Nanobody recognition of a thioredoxin-like fold protein

An arginine projects from a helix of the target, a thioredoxin-like fold domain-containing protein from Candidatus Desantisbacteria, placing a positive charge among the rings of a phenylalanine, a tyrosine and a tryptophan. The binder is a nanobody (VHH) modelled against this mostly helical site. All structures and binding changes described here are computed, not measured.

Target sequence: MIDIGVDWKCDFGEENIKLTDIESGRGRLMEFKVFGTKECPECKASMKQLDFYLKRWEVSDQVGLCFYDMETVEGLVEGAYNEVVKIPTTVLVNTVGHLARWEGIVPPAVDVKLYLSDAIMERREKVA

Starting nanobody: QVQLQESGGGLVQPGGSLRLSCAASGFTFSTYDMSWVRQAPGEGREWVSDILSLLNLTFYADSVKGRFTIARDNVKNTLYLLMDSLKSDDTAVYYCARPDPYYYVPDNGYDHWGQGTQVTVSS

Computed backbone of the complex, before any changes:
């Protein structure tokens, strides 16, 4: 687990995916990992767009959003682990594996909406 | 071209109800998310409600939850806002707005707006 020290915490792993949280449905279902730099306009746009969708559609407690600053050692290590070769790169993961990946672009809103819809439906099933 | 035209506003007493309509034309209405946004006198614009094209999922600002209902009719290309239990704080111009499918970011996520319809809640 690496804390990048930017505005968004990357705690999808140990803190957000506990056995009790998974079994009770209180843990996060998935996480967007955005790799980039603080001076990169498209990286900032990716973070702003994703944060906006998570809040507007009320899934912030189910879907994480983490920024990995490739100008830090921790961000570069995590980027290498995820095979990041261009920025921005956004990876969507869940507890099983990778769900989606966007390289060199801001994730299109239509793609993001599709994955957020799934998170909403899964939450509704657990609450019902 | 794209047109959004609101109607149904008016003067109503506190606790009353209104139904706003927004007639849409010039685009494939059923494939777009749609929003209601309001602006009170002297204030900035405040998001009220969304309805998504995907699964017709609906979302509401905390200030209107339980009192307002957004709906759409994809055959008539019309967006609705049913407003119940109106309060004086609901006084505003109400706009129908279309979220941009590619550039939906904070403070600038709508590519088309209607002209607005005035709702006034006063005793």
């Amino acid at each position: 687990m690496i804390d990048i020290g930017v505005d968004w915490k990357c705690d999808f792993g140990e803190e957000n995916i506990k056995l009790t949280d998974i079994e009770s449905g209180r843990g996060r279902l998935m996480e967007f990992k955005v790799f980039g730099t603080k001076e990169c306009p498209e990286c900032k746009a990716s973070m702003k767009q994703l944060d906006f969708y998570l809040k507007r559609w009320e899934v912030s407690d189910q879907v994480g959003l983490c920024f990995y600053d490739m100008e830090t050692v921790e961000g570069l290590v995590e980027g290498a682990y995820n095979e990041v070769v261009k920025i921005p790169t956004t990876v969507l993961v869940n507890t099983v594996g990778h769900l989606a990946r966007w390289e060199g672009i801001v994730p299109p809103a239509v793609d993001v909406k599709l994955y957020l819809s799934d998170a909403i439906m899964e939450r509704r099933e657990k609450v019902a | 071209q794209v047109q959004l035209q609101e109607s149904g506003g008016g003067l109503v007493q506190p606790g009353g109800s209104l139904r706003l309509s927004c007639a849409a034309s010039g685009f494939t209405f059923s494939t777009y998310d749609m929003s209601w946004v309001r602006q009170a006198p002297g204030e900035g614009r405040e998001w009220v409600s969304d309805i998504l094209s995907l699964l017709n999922l609906t979302f509401y600002a905390d200030s209107v939850k339980g009192r307002f209902t957004i709906a759409r009719d994809n055959v008539k290309n019309t967006l609705y806002l049913l407003m119940d239990s109106l309060k004086s704080d609901d006084t505003a111009v109400y706009y129908c707005a279309r979220p941009d499918p590619y550039y939906y970011v904070p403070d600038n996520g709508y590519d088309h707006w209607g002209q607005g319809t005035q709702v006034t809640v006063s005793s």

Numbering runs sequentially along each chain and follows no antibody scheme. The arginine is target Arg56, which at the start pairs with binder Asp50, lies against framework Trp47 and hydrogen bonds to Tyr104 of CDR3. Binder Asp33 and Lys65 form salt bridges with target Lys113 and Glu58, respectively. Hydrophobic CDR2 side chains cover target Trp57, Ser117 and Met121, while CDR3 meets Gln49, Phe52 and Tyr53. Each trial edits the parent, the best design so far, and is compared with it.

The first trial, p.Leu57Ala, shortens a CDR2 leucine that only grazes target Ile120 and Arg124. The variant ranks higher and becomes the parent. Alanine keeps the same faint contacts, so these do not explain the gain, although the leucine may be bulk that this spot cannot use.

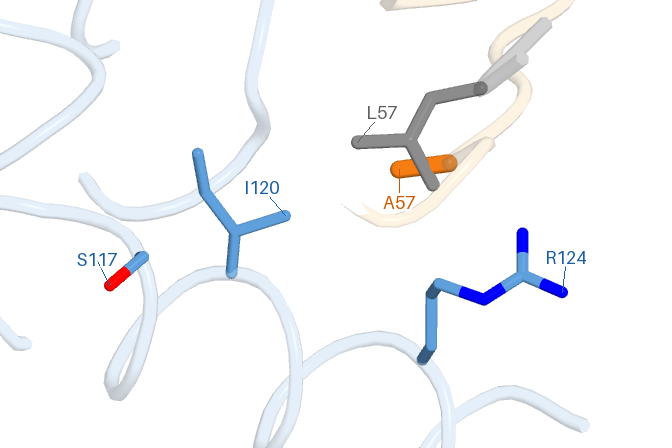
The p.Leu57Ala edit beside target Ser117, Ile120 and Arg124, with the old side chain gray, the new one orange and target residues blue. Each close-up shows one of several predicted models, with close polar atoms joined by dashes; some don't hold up in repeat predictions, and the text doesn't count them.

In p.Thr58Tyr/p.Tyr102Pro, the CDR2 threonine has no lasting partner, whereas the CDR3 tyrosine rests on target Pro108. The pair is expected to hurt and is dropped. Tyr58 merely brushes target Arg124, Pro102 makes no stable contact, and binder Pro101 loses its backbone hydrogen bonds to target Ala109 and Val110. The bond from binder Tyr104 to target Arg56 also goes. Proline plausibly distorts the loop, though neither edit is tested alone.

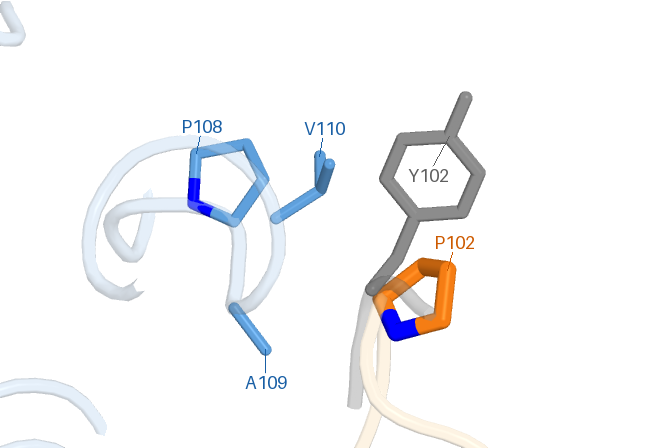
The p.Tyr102Pro edit with target Pro108, Ala109 and Val110.

The next trial, p.Leu54Asn/p.Thr58Gln, replaces a CDR2 leucine lightly touching target Lys113 and Ser117, along with the unengaged threonine. The ranking is essentially unchanged, and the parent stays. Asn54 hydrogen bonds to target Lys113, and Gln58 to target Arg124. Such bonds may only repay the cost of taking polar groups out of water.

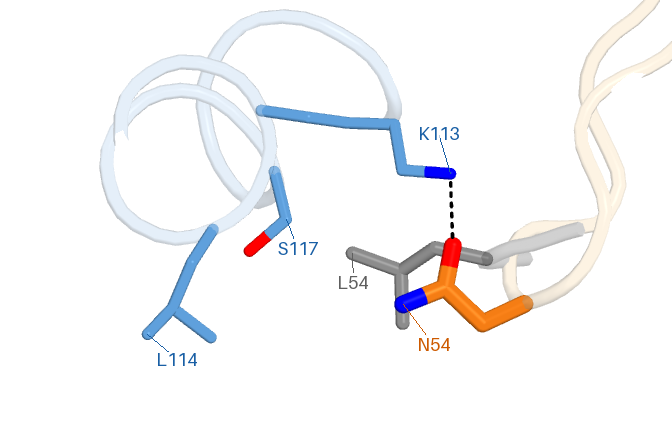
The p.Leu54Asn edit with target Lys113, Leu114 and Ser117.

The edit p.Asp50Ser exchanges the CDR2 carboxylate that pairs with target Arg56 for a hydroxyl. A large predicted loss follows, and the aspartate is kept. The variant cannot be placed on the target with confidence, so its contacts are unknown. Serine is short and uncharged, and the result suggests that this salt bridge anchors the complex.

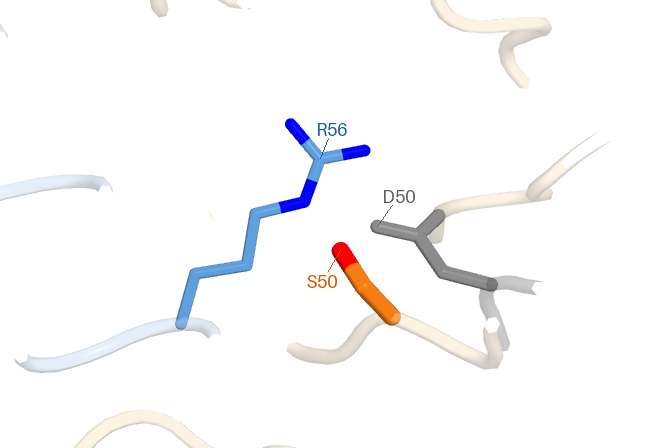
The p.Asp50Ser edit with target Arg56.

With p.Val105Tyr, a ring replaces the CDR3 valine lying against target Gln49. The variant ranks about level with the parent and is not adopted. Tyrosine reaches target Lys48 as well as Gln49, while binder Ser53 loses a hydrogen bond to target Lys113. Wider coverage from this position apparently brings no net benefit.

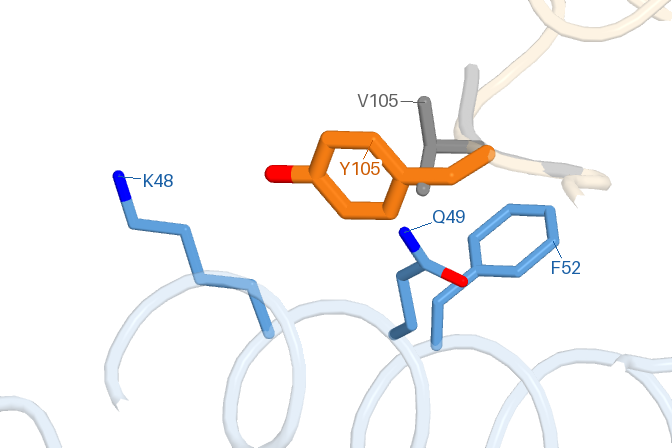
The p.Val105Tyr edit with target Lys48, Gln49 and Phe52.

The trial p.Asp100Asn/p.Val105Gly neutralizes a CDR3 aspartate with no persistent target contact and removes the same valine from target Gln49. It yields a predicted gain, and both edits carry forward. Asn100 remains unengaged and Gly105 skims target Gln49, Phe52 and Tyr53, but binder Pro106 now settles against target Lys48 and Gln49. Hydrogen bonds from binder Ser53 to target Lys113 and from binder Pro101 to target Ala109 are lost. Glycine may let the loop reseat itself, although the altered charge could also contribute.

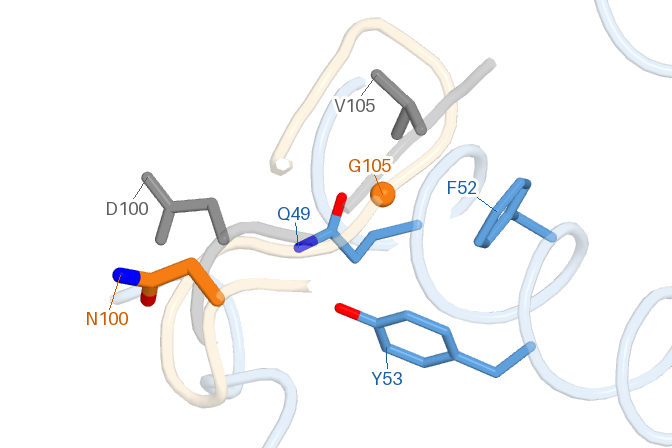
The p.Asp100Asn/p.Val105Gly edits with target Gln49, Phe52 and Tyr53.

In p.Asp33Tyr/p.Thr58His, aromatic residues replace the CDR1 aspartate paired with target Lys113 and the partnerless Thr58 of CDR2. The design ranks far lower and is set aside. No reliable binding arrangement emerges. Loss of the salt bridge is a likely cause, but the histidine may share in the effect.

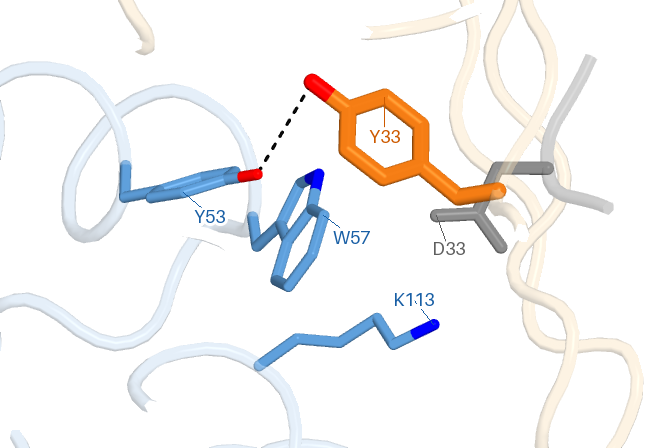
The p.Asp33Tyr edit with target Tyr53, Trp57 and Lys113.

The edit p.Phe59His changes the CDR2 ring that lies on target Trp57 and Glu58. It is expected to hurt, so phenylalanine stays. Histidine touches the same residues, and the difference probably lies in the quality of packing: a smaller, more polar ring buries less hydrophobic surface and is harder to strip of water.

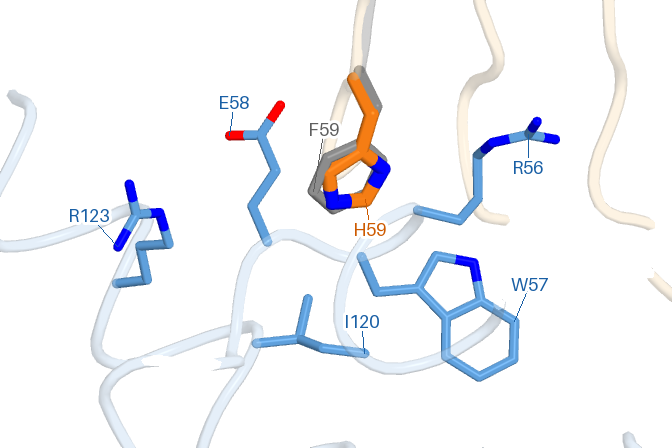
The p.Phe59His edit with target Arg56, Trp57, Glu58, Ile120 and Arg123.

The trial p.Leu52Asp/p.Pro106Phe alters a CDR2 leucine packed against target Trp57 and Ile120, and the CDR3 proline against target Lys48, Gln49 and Phe52. Together the edits are expected to help, and this design becomes the parent. Asp52 joins binder Asp33 in pairing with target Lys113, and Phe106 takes over the proline's partners. Binder Leu55 adds packing on target Ser117 and Ile120, and binder Pro101 regains its bond to target Ala109, though binder Tyr102 and Tyr104 give up some contacts. Both better charge pairing and a broader nonpolar face are plausible causes, and the trial does not separate them.

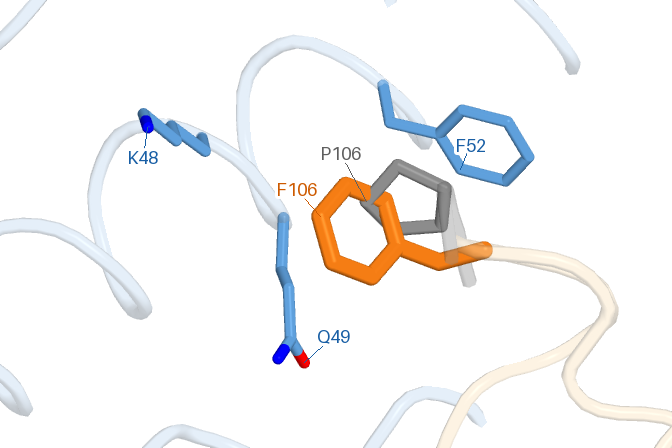
The p.Pro106Phe edit with target Lys48, Gln49 and Phe52.

With p.Ala57Val, a branched side chain replaces the alanine at the fringe of target Ile120 and Arg124. The result is a predicted loss, and alanine remains. Valine packs against target Met121 and Arg124 and its CDR2 neighbours gain contacts, yet binder Pro101 and Tyr103 lose their packing on target Val110 and Gln49. Since leucine also ranks below alanine, bulk here may shift the nanobody unfavorably.

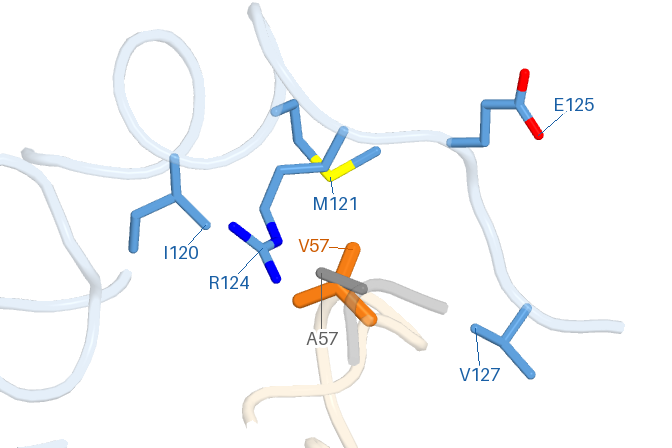
The p.Ala57Val edit with target Ile120, Met121, Arg124, Glu125 and Val127.

In p.Asp33Val/p.Phe106Met, the edited residues are an acidic partner of target Lys113 and the ring covering target Lys48, Gln49 and Phe52. The variant ranks lower and is not kept. Val33 hardly reaches the lysine it faces, Met106 meets target Gln49 and Val106, and binder Pro101 loses contacts with the target's Ala109 and Val110. The missing charge, the missing ring or both could be responsible.

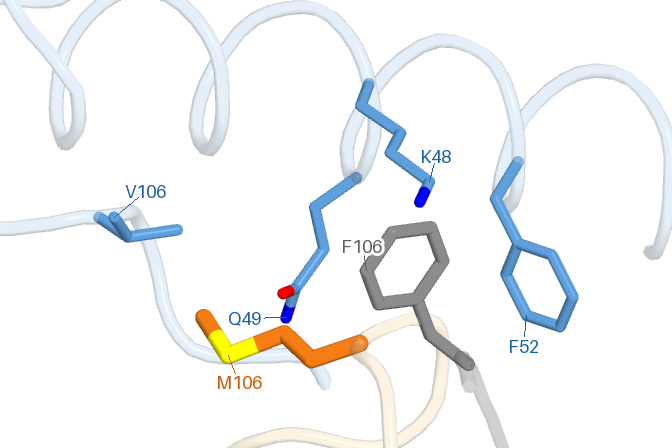
The p.Phe106Met edit with target Lys48, Gln49, Phe52 and Val106.

Next comes p.Leu55Ile/p.Tyr103Arg. The CDR2 leucine sits on target Ser117, Ile120 and Met121, with a backbone hydrogen bond to Arg124, and the CDR3 tyrosine leans on target Gln49. The predicted loss is large, and the parent stands. Ile55 keeps all those partners except Ser117, but Arg103 finds none, and binder Tyr104 trades packing on target Arg56 and Trp57 for packing on Phe52 and a hydrogen bond to Arg56. An added positive charge may suit this basic surface poorly, although isoleucine's branching could matter too.

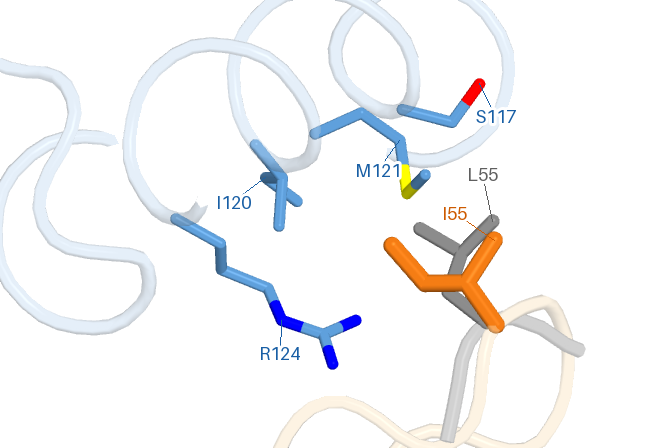
The p.Leu55Ile edit with target Ser117, Ile120, Met121 and Arg124.

The trial p.Tyr102Leu/p.Phe106Lys replaces two CDR3 rings. Tyr102 rests on target Pro108 and bonds through its backbone to target Tyr53 and Ala109, while Phe106 covers target Lys48, Gln49 and Phe52. This design ranks far below the parent and is dropped. Leu102 retains only the Ala109 bond, Lys106 just brushes Phe52, and binder Tyr104 no longer packs against target Arg56. Lost aromatic packing is a likely reason, perhaps compounded by repulsion from target Lys48.

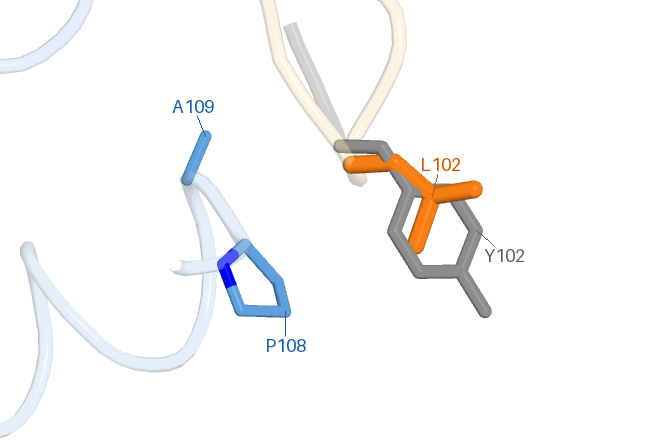
The p.Tyr102Leu edit with target Pro108 and Ala109.

In p.Phe106His/p.Tyr110Val, the same phenylalanine changes along with a CDR3 tyrosine in glancing contact with target Arg56. The pair is expected to hurt greatly, and neither edit is retained. Neither new side chain holds on to the target. Binder Tyr104 gains a backbone hydrogen bond to target Gln49 but loses its packing on Arg56, and binder Pro101 its packing on target Val110. Histidine may be too polar for its patch, and binder Tyr110 may help support the loop.

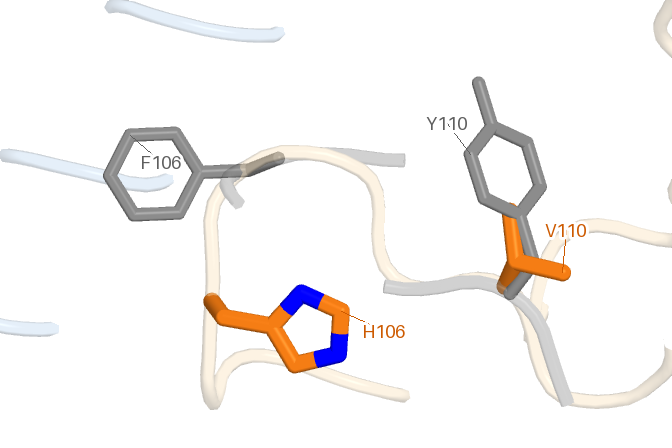
The p.Phe106His/p.Tyr110Val edits, with the old binder laid onto the new pose and no target residue near enough to draw.

The trial p.Asp50Gln/p.Phe106Trp puts an amide in place of the acid paired with target Arg56 and enlarges the ring on target Lys48, Gln49 and Phe52. It ranks lower, leaving the parent in place. Gln50 still hydrogen bonds to the arginine, which might explain a milder loss than with serine, while Trp106 packs only against Lys48. CDR3 also loses backbone bonds to target Tyr53 and Ala109. Weaker charge pairing and an oversized ring may both contribute.

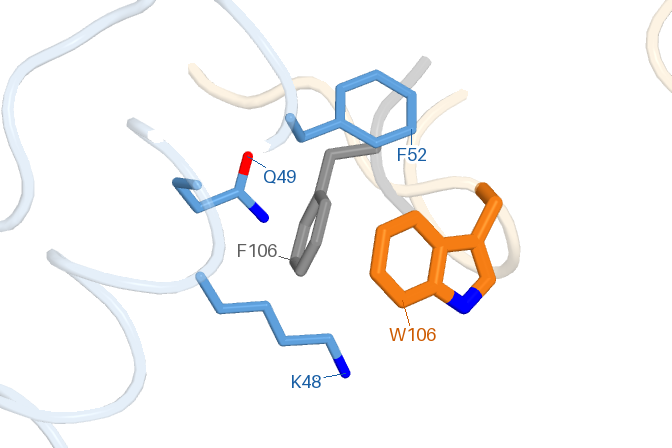
The p.Phe106Trp edit with target Lys48, Gln49 and Phe52.

In p.Pro101Gln/p.Tyr103Thr, the proline bonds backbone to backbone with target Ala109 and Val110 and packs against the latter, and the tyrosine touches target Gln49. Predicted binding is about the same, and the parent is retained. Gln101 preserves the proline's contacts, probably because they depend largely on the main chain. Thr103 makes only light contacts, binder Phe59 gains packing on target Arg123, and binder Tyr104 loses its packing on target Arg56.

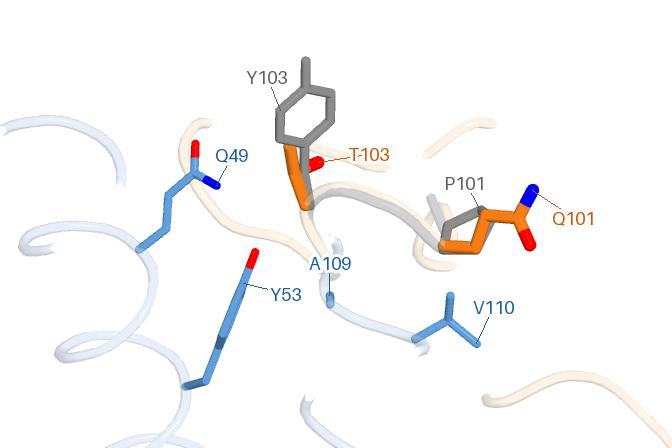
The p.Pro101Gln/p.Tyr103Thr edits with target Gln49, Tyr53, Ala109 and Val110.

The best design overall carries p.Leu52Asp/p.Leu57Ala/p.Asp100Asn/p.Val105Gly/p.Pro106Phe. It ranks far higher than the start, and its interface is predicted with confidence.

Final nanobody: QVQLQESGGGLVQPGGSLRLSCAASGFTFSTYDMSWVRQAPGEGREWVSDIDSLLNATFYADSVKGRFTIARDNVKNTLYLLMDSLKSDDTAVYYCARPNPYYYGFDNGYDHWGQGTQVTVSS

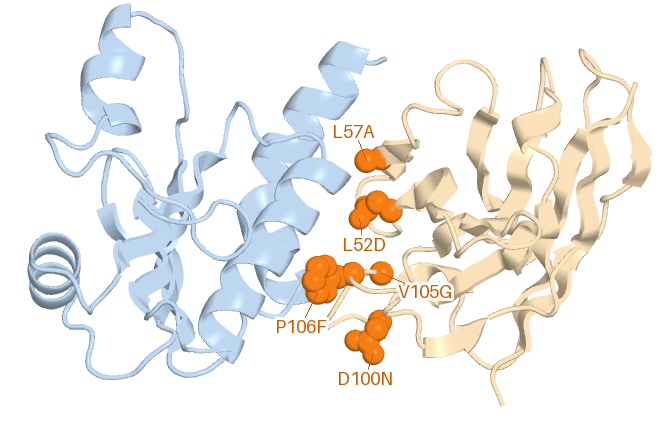
The whole final complex, with the target pale blue, the binder pale orange and side chains that differ from the start as orange spheres.

The predictions favor a binder that answers this target's basic residues with carboxylates: Asp50 for target Arg56, and Asp33 and Asp52 for target Lys113. The case for Asp50 is clearest, since it is edited alone. Around these pairs they favor nonpolar packing, with binder Phe59 on target Trp57, binder Leu55 on target Ile120 and Met121, binder Tyr102 on target Pro108, and binder Phe106 on target Lys48, Gln49 and Phe52, although the last three rest on combined edits. Framework Trp47 and Lys65 also contact the target but go untested.

Binder position 57 is best kept small, glycine is well accommodated at 105, and positions 101 and 103 tolerate some change while the backbone stays bonded to target Ala109 and Val110. The designs predicted to bind less well remove an anchoring acid, make position 59 more polar, replace the rings at 102 or 106, or bring arginine or lysine into CDR3. Added contacts alone do not ensure a higher ranking.